The target was a DUF4406 domain-containing protein from Bacillota, possibly a single domain of it. Its site combined helical surfaces with neighboring loops, mixing hydrophobic and charged side chains. All structures and binding effects described here were computational predictions, not measurements.

Target sequence: MNKTKYYPLVYICSPFSGDVENNVIKAQKYSRYALDKGNIPIAPHLLFPQFMSDEKERRLAMHFNYVLLGKCEEVWVFGDNISPGMAEELKIAENRNMKIKYIKEVV

Starting nanobody: QVQLVESGGGLVQPGGSLRLSCAASRSISSFVAVGWYRQAPGKERESVASHIKFHDTEYADSVKGRFTISRDNAKNTVYLQMNSLKPEDTAVYYCTTYSLLTKERSWGQGTQVTVSS

Here is the predicted structure of the unmutated complex.
Amino acid sequence: MNKTKYYPLVYICSPFSGDVENNVIKAQKYSRYALDKGNIPIAPHLLFPQFMSDEKERRLAMHFNYVLLGKCEEVWVFGDNISPGMAEELKIAENRNMKIKYIKEVV
Amino acid sequence: QVQLVESGGGLVQPGGSLRLSCAASRSISSFVAVGWYRQAPGKERESVASHIKFHDTEYADSVKGRFTISRDNAKNTVYLQMNSLKPEDTAVYYCTTYSLLTKERSWGQGTQVTVSS
């Protein structure tokens, strides 16, 4: 029987709004960092905005983010500033007693 | 590869209003971010108004309560309503979009706004 390393799902909690161009690049780096640490990175803010409508599907996109959050074993929080969207994700994670890891610096 | 064409700039007196338009060659709803930047002589380009999908619209502190970004998806047009204009608002105003898929930011050619007596 081949042993396959288990990779837990980890939710990537990081800024998106504001400097979106830089925040997208950083979110990709954060996702890579989580992978290098042996996890499956889940970054819905890099996924759903590519194809979901803000006008028609905003509530659905938010719901999908929270569903994926609930499927993860841990939440990894990146950066020094907690945006309103990150604060909502953290509130949900705390209410569910999820493990939350704060990561201050990633190169 | 999107083409952005601004219009509506000009000369206006302090306290006046202008409405800038930005016509896009592709659907605006397909971009994760749309916004307006401005650049005054001798200064760096700065964000004025920004709308990012699934987030609240953000405004520069200097324009909050005076400027409003909006869009008409049927016309593929982004607007900037500028009220209570001040001489400090004098700048070239640029429409911009950002695509998450291509990670490319596109810019218009800019439209001059001059607020002077």

Numbering ran sequentially along each chain, without an antibody scheme, and every swap was in the binder. At the start, the binder's CDR2 lay against the target loops around F16 and D54, while CDR3 reached target V20, E21, V24 and Q28.

With the starting design as the baseline, A33M+H51N+F54A+L100H sharply lowered predicted affinity. Binder F54 had nestled among target P49, M52, S53, D54, R58 and A61, and binder L100 against target V24, L46, P49 and Q50. Stripping away that hydrophobic bulk was a plausible cause, but no reliable complex emerged to check it.

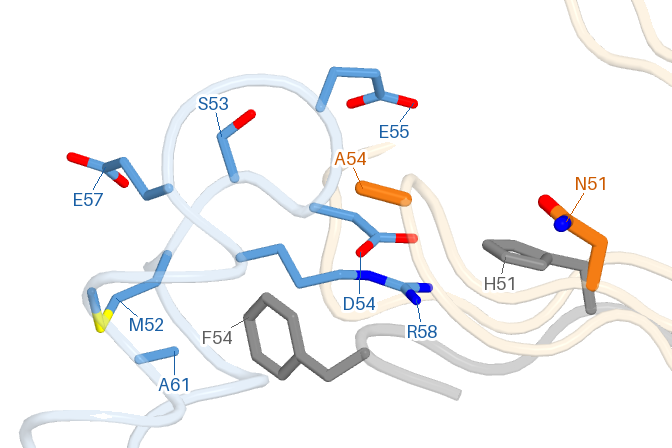
F54A and H51N overlaid on the earlier pose near target D54, R58 and A61, with old side chains gray, new ones orange and target residues blue. Here and below, any dashes link polar atoms that lie close in one sampled model; the text goes by what most predictions agree on, which may be fewer bonds.

For V32Y+F54Q+D56E+Y98E, the computed call was that binding was far down. Polar residues replaced binder F54 and Y98, the latter putting an acid where a ring had rested on target V20 and E21. The model could not place this variant with confidence either.

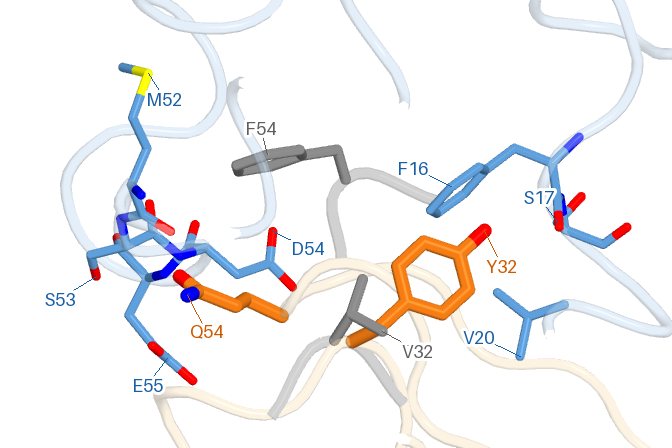
F54Q and V32Y overlaid on the earlier pose, with target F16, V20, M52 and D54.

The S30R+A33E variant showed improved predicted binding and became the current lead. Binder position 30 made no lasting contact either way. In CDR1, E33 leaned on target V20, which alanine had only grazed, presumably using the carbon stem of its longer side chain.

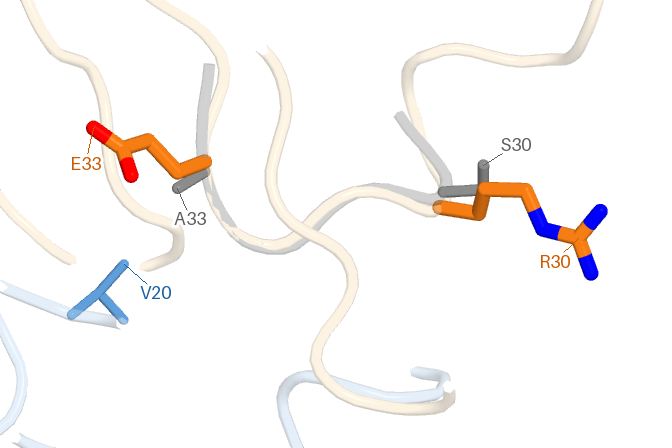
A33E and S30R, with target V20.

The S29D+R30S+I52V+L101E change seemed to help in the model, and it took over as the current lead. Unlike serine, binder D29 hydrogen-bonded to target S53 and the backbone of target D54. Binder F54 also reached target F48, and framework R71 formed a salt bridge with target D54. These additions may have outweighed the shorter binder V52 letting go of target G18 and V20.

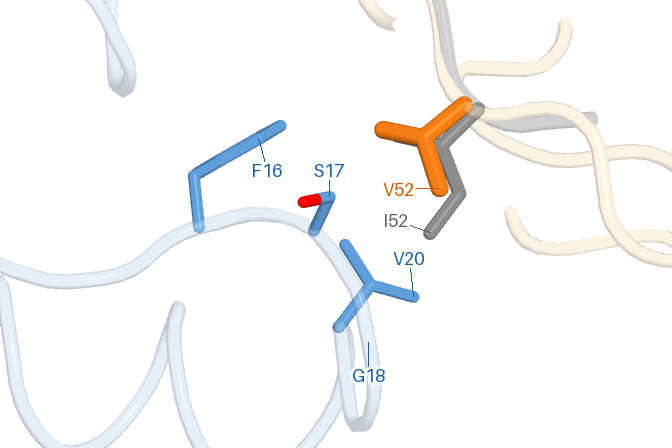
I52V, with target F16, S17, G18 and V20.

For V32A+R105A, the predicted outcome was a loss of affinity. Binder V32 had covered target F16 and P49, and binder R105 had paired with target E21. The alanines hardly reached these partners, so lost packing, lost charge pairing or both could have been responsible.

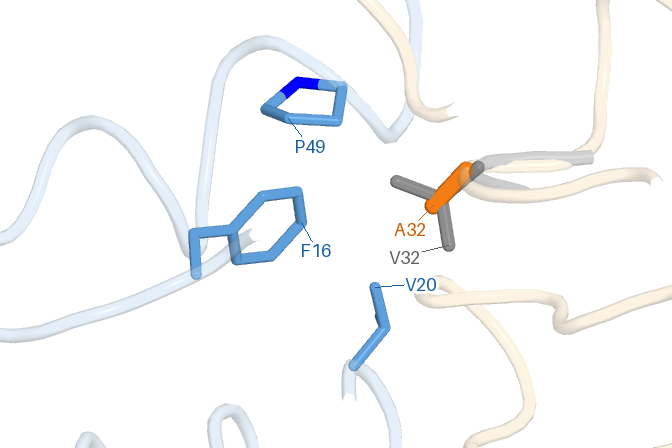
V32A, with target F16, V20 and P49.

Against the current lead, E33S+E101L kept predicted affinity near baseline and was not adopted. Serine gave up most of the binder's contact from position 33 to target V20, suggesting that it was dispensable here. Binder position 101 merely brushed target Q50 with either residue.

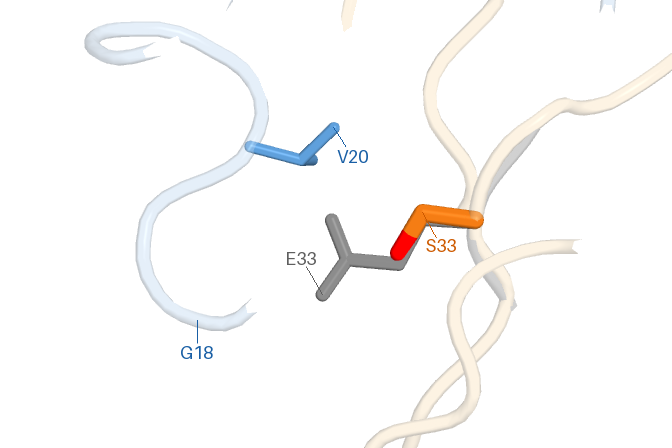
E33S, with target G18 and V20.

The call for V52Y+E101R was that computed binding was up, making it the current lead. Binder V52 had touched target F16 and S17. Tyrosine instead lay along target S17, G18 and V20 and hydrogen-bonded to the G18 backbone, which glycine leaves accessible. Binder E58 also gained a hydrogen bond to target S17. With binder R101 still peripheral, the tyrosine was the likelier contributor.

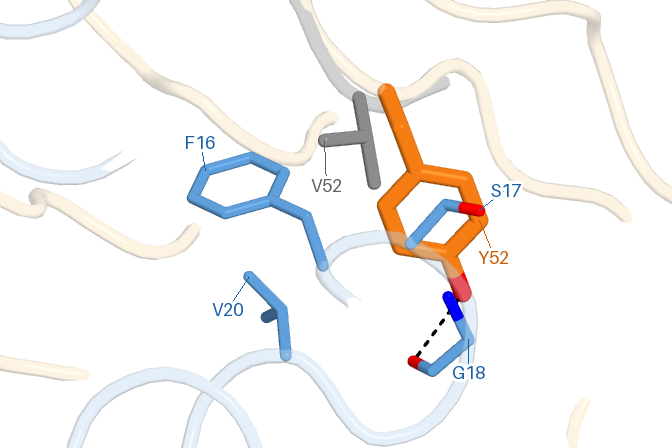
V52Y, with target F16, S17, G18 and V20.

The D29S+E33S variant showed greatly reduced predicted binding. Binder S29 lost the aspartate's hydrogen bonds to target S53 and D54, and the bridge from binder R71 to target D54 disappeared. Because E33S had been tolerated in an earlier pairing, suspicion fell mainly on position 29.

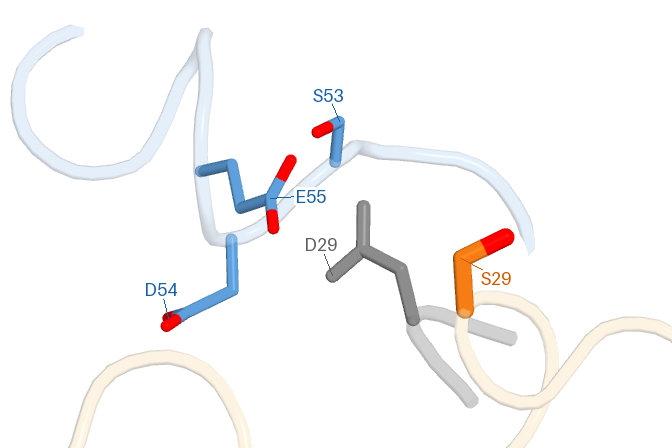
D29S, with target S53, D54 and E55.

The D29A+R101K change seemed to hurt predicted binding. Alanine could not make binder D29's hydrogen bonds, while lysine kept the charge and marginal role of binder R101. A new salt bridge from binder D56 to target R58 evidently did not compensate.

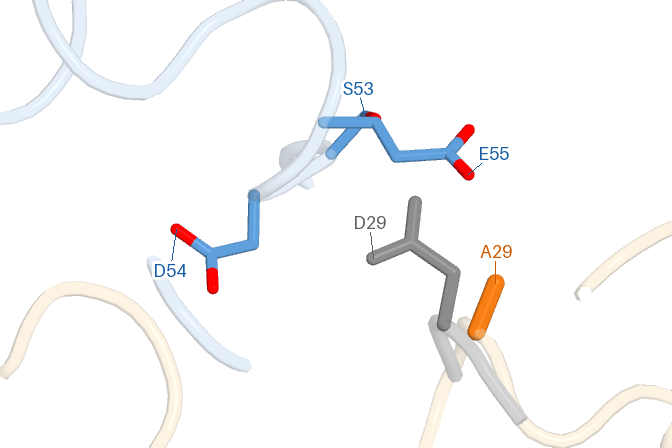
D29A, with target S53, D54 and E55.

With K53Y+E58S, the predicted outcome was a large loss of affinity. Binder K53 had hydrogen-bonded to the backbone at target P49 and M52, and tyrosine kept only the M52 bond. Binder S58 no longer reached target S17, and binder H51 lost its bond to target D54. Packing increased in places but apparently could not replace these polar links.

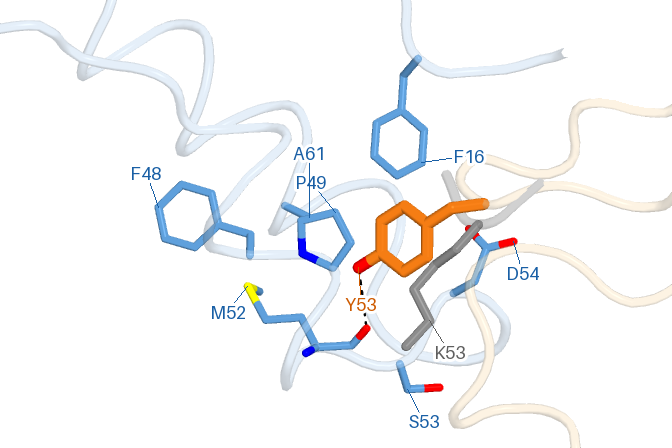
K53Y, with target F48, P49, M52 and D54.

Relative to the current lead, Y52W+Y98W lowered predicted affinity. Binder W52 covered the same target loop but, lacking tyrosine's hydroxyl, made no bond to target G18. That loss may have mattered more than binder W98 adding contact with target V24 and a hydrogen bond to target E21.

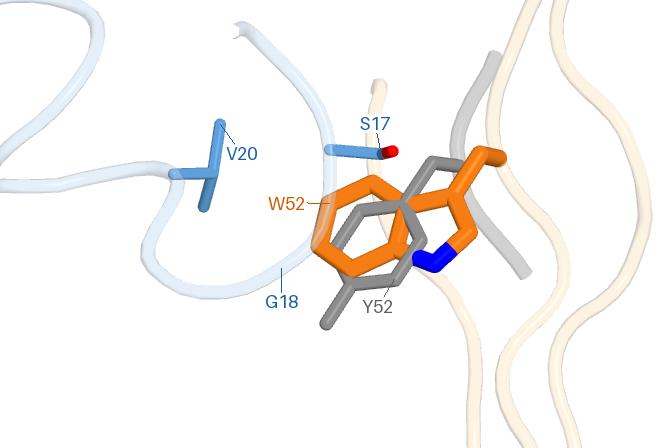
Y52W, with target S17, G18 and V20.

For F54V+Y98K, the model's call was that binding was steeply down. Valine was probably too short to span target F48 to A61 as binder F54 had, and lysine removed the ring beside target V20. Without a dependable pose, both explanations remained tentative.

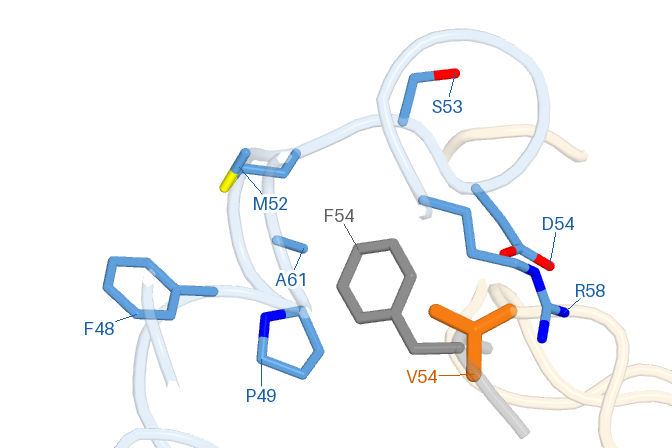
F54V overlaid on the earlier pose, with target F48, P49, M52, R58 and A61.

The D29I+E33A+Y52V+K103V variant showed much weaker predicted binding. Binder I29 still touched target S53, and binder V52 the target loop around S17, but neither could hydrogen-bond through its side chain. Binder V103 lost lysine's bond to target Q28, and A33 withdrew from target V20. No single loss could be blamed.

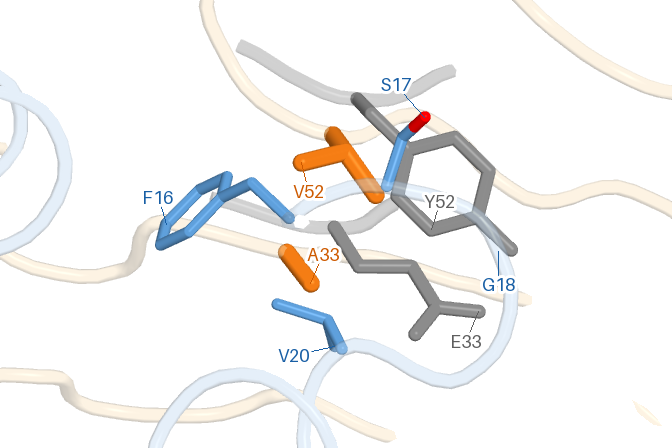
Y52V and E33A, with target F16, S17, G18 and V20.

In the prediction, D29F+H55Y seemed to hurt badly. Binder Y55 retained histidine's contacts with target F16, S17 and R58. Binder F29 settled against target F51, M52 and S53, but the aspartate's hydrogen bonds and the binder R71 salt bridge were gone. Polar pairing again appeared more valuable here than bulk.

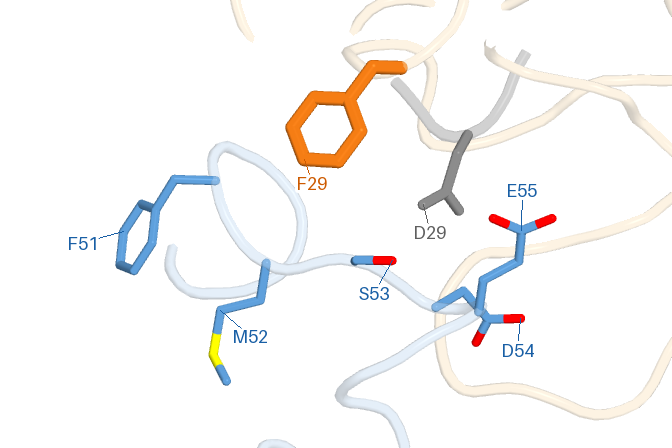
D29F, with target F51, M52, S53 and D54.

Y98H+L100Y gave a large predicted loss of affinity. Binder H98 stayed on target V20 and E21, while binder Y100 gained a backbone bond to target L46 but left P49. Binder K103 and R105 lost their links to target Q28 and E21, suggesting that CDR3 sat less well with these rings.

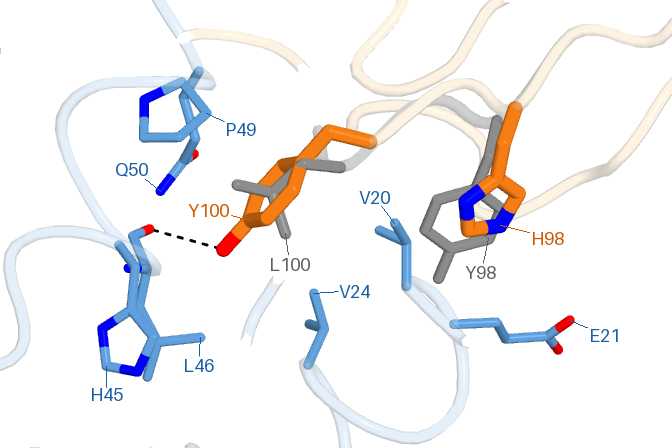
L100Y and Y98H, with target V20, E21, V24, L46 and P49.

Compared with the current lead, H51V+Y98I markedly lowered predicted affinity. Valine could not reproduce binder H51's hydrogen bond to target D54. Binder I98 still met target V20 and E21, but binder L100 slipped off target L46 and binder E58 lost target S17, so the damage may have spread beyond the swapped positions.

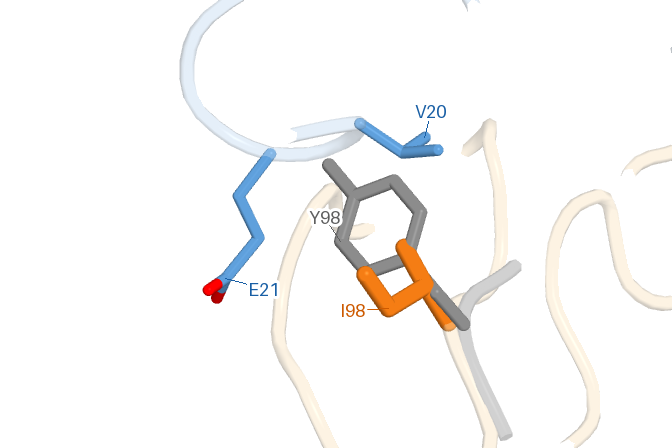
Y98I, with target V20 and E21.

The computed call for F54E+Y98N was that binding was far down. An acid replaced the binder ring that had lain among hydrophobic target residues and beside target D54, while asparagine offered target V20 little nonpolar surface. No trustworthy pose was available to confirm either mismatch.

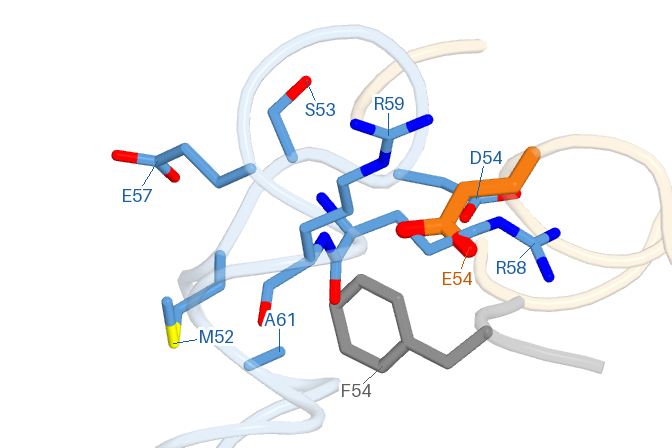
F54E overlaid on the earlier pose, with target M52, D54, R58 and A61.

The best design overall was the lead established by V52Y+E101R, which differed from the start by S29D+A33E+I52Y+L101R. Its predicted binding was far better than the starting nanobody's, and its interface was modelled with confidence.

Final sequence: QVQLVESGGGLVQPGGSLRLSCAASRSIDSFVEVGWYRQAPGKERESVASHYKFHDTEYADSVKGRFTISRDNAKNTVYLQMNSLKPEDTAVYYCTTYSLRTKERSWGQGTQVTVSS

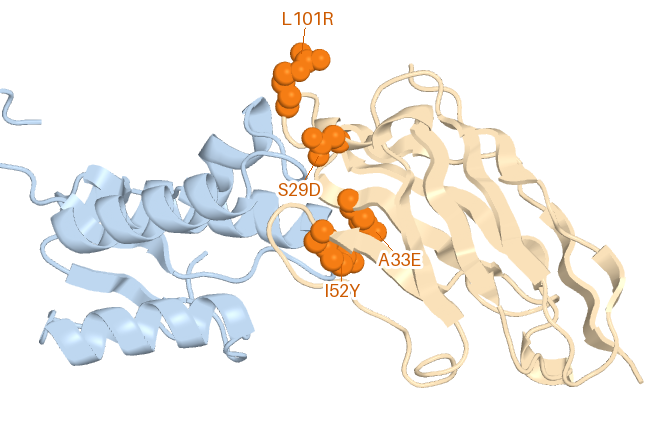
The final complex, with the target pale blue, the binder pale orange and the side chains that differ from the start as orange spheres.

The predictions favored a hydrophobic core of binder F54 over target F48, P49, M52 and A61, flanked by binder V32 and L100 around target P49. Every variant replacing F54 lost a reliable pose, though each carried other swaps. Tyrosine was preferred at binder position 52, where it both packed and bonded to target G18, and at 98, against target V20 and E21.

Around that core, the models favored specific polar partners. Binder D29 suited target S53 and the D54 backbone despite lying near acidic target E55, and variants with serine, alanine, isoleucine or phenylalanine there all fared worse. The favored arrangement also kept binder H51 and R71 on target D54, binder K53 on the backbone of target P49 and M52, binder E58 on target S17, binder K103 on target Q28 and binder R105 on target E21. Binder positions 30 and 101 had little direct role. With no swap tested alone, these preferences remained inferences, but the predictions consistently argued against shrinking the core or trading its surrounding hydrogen bonds for extra bulk.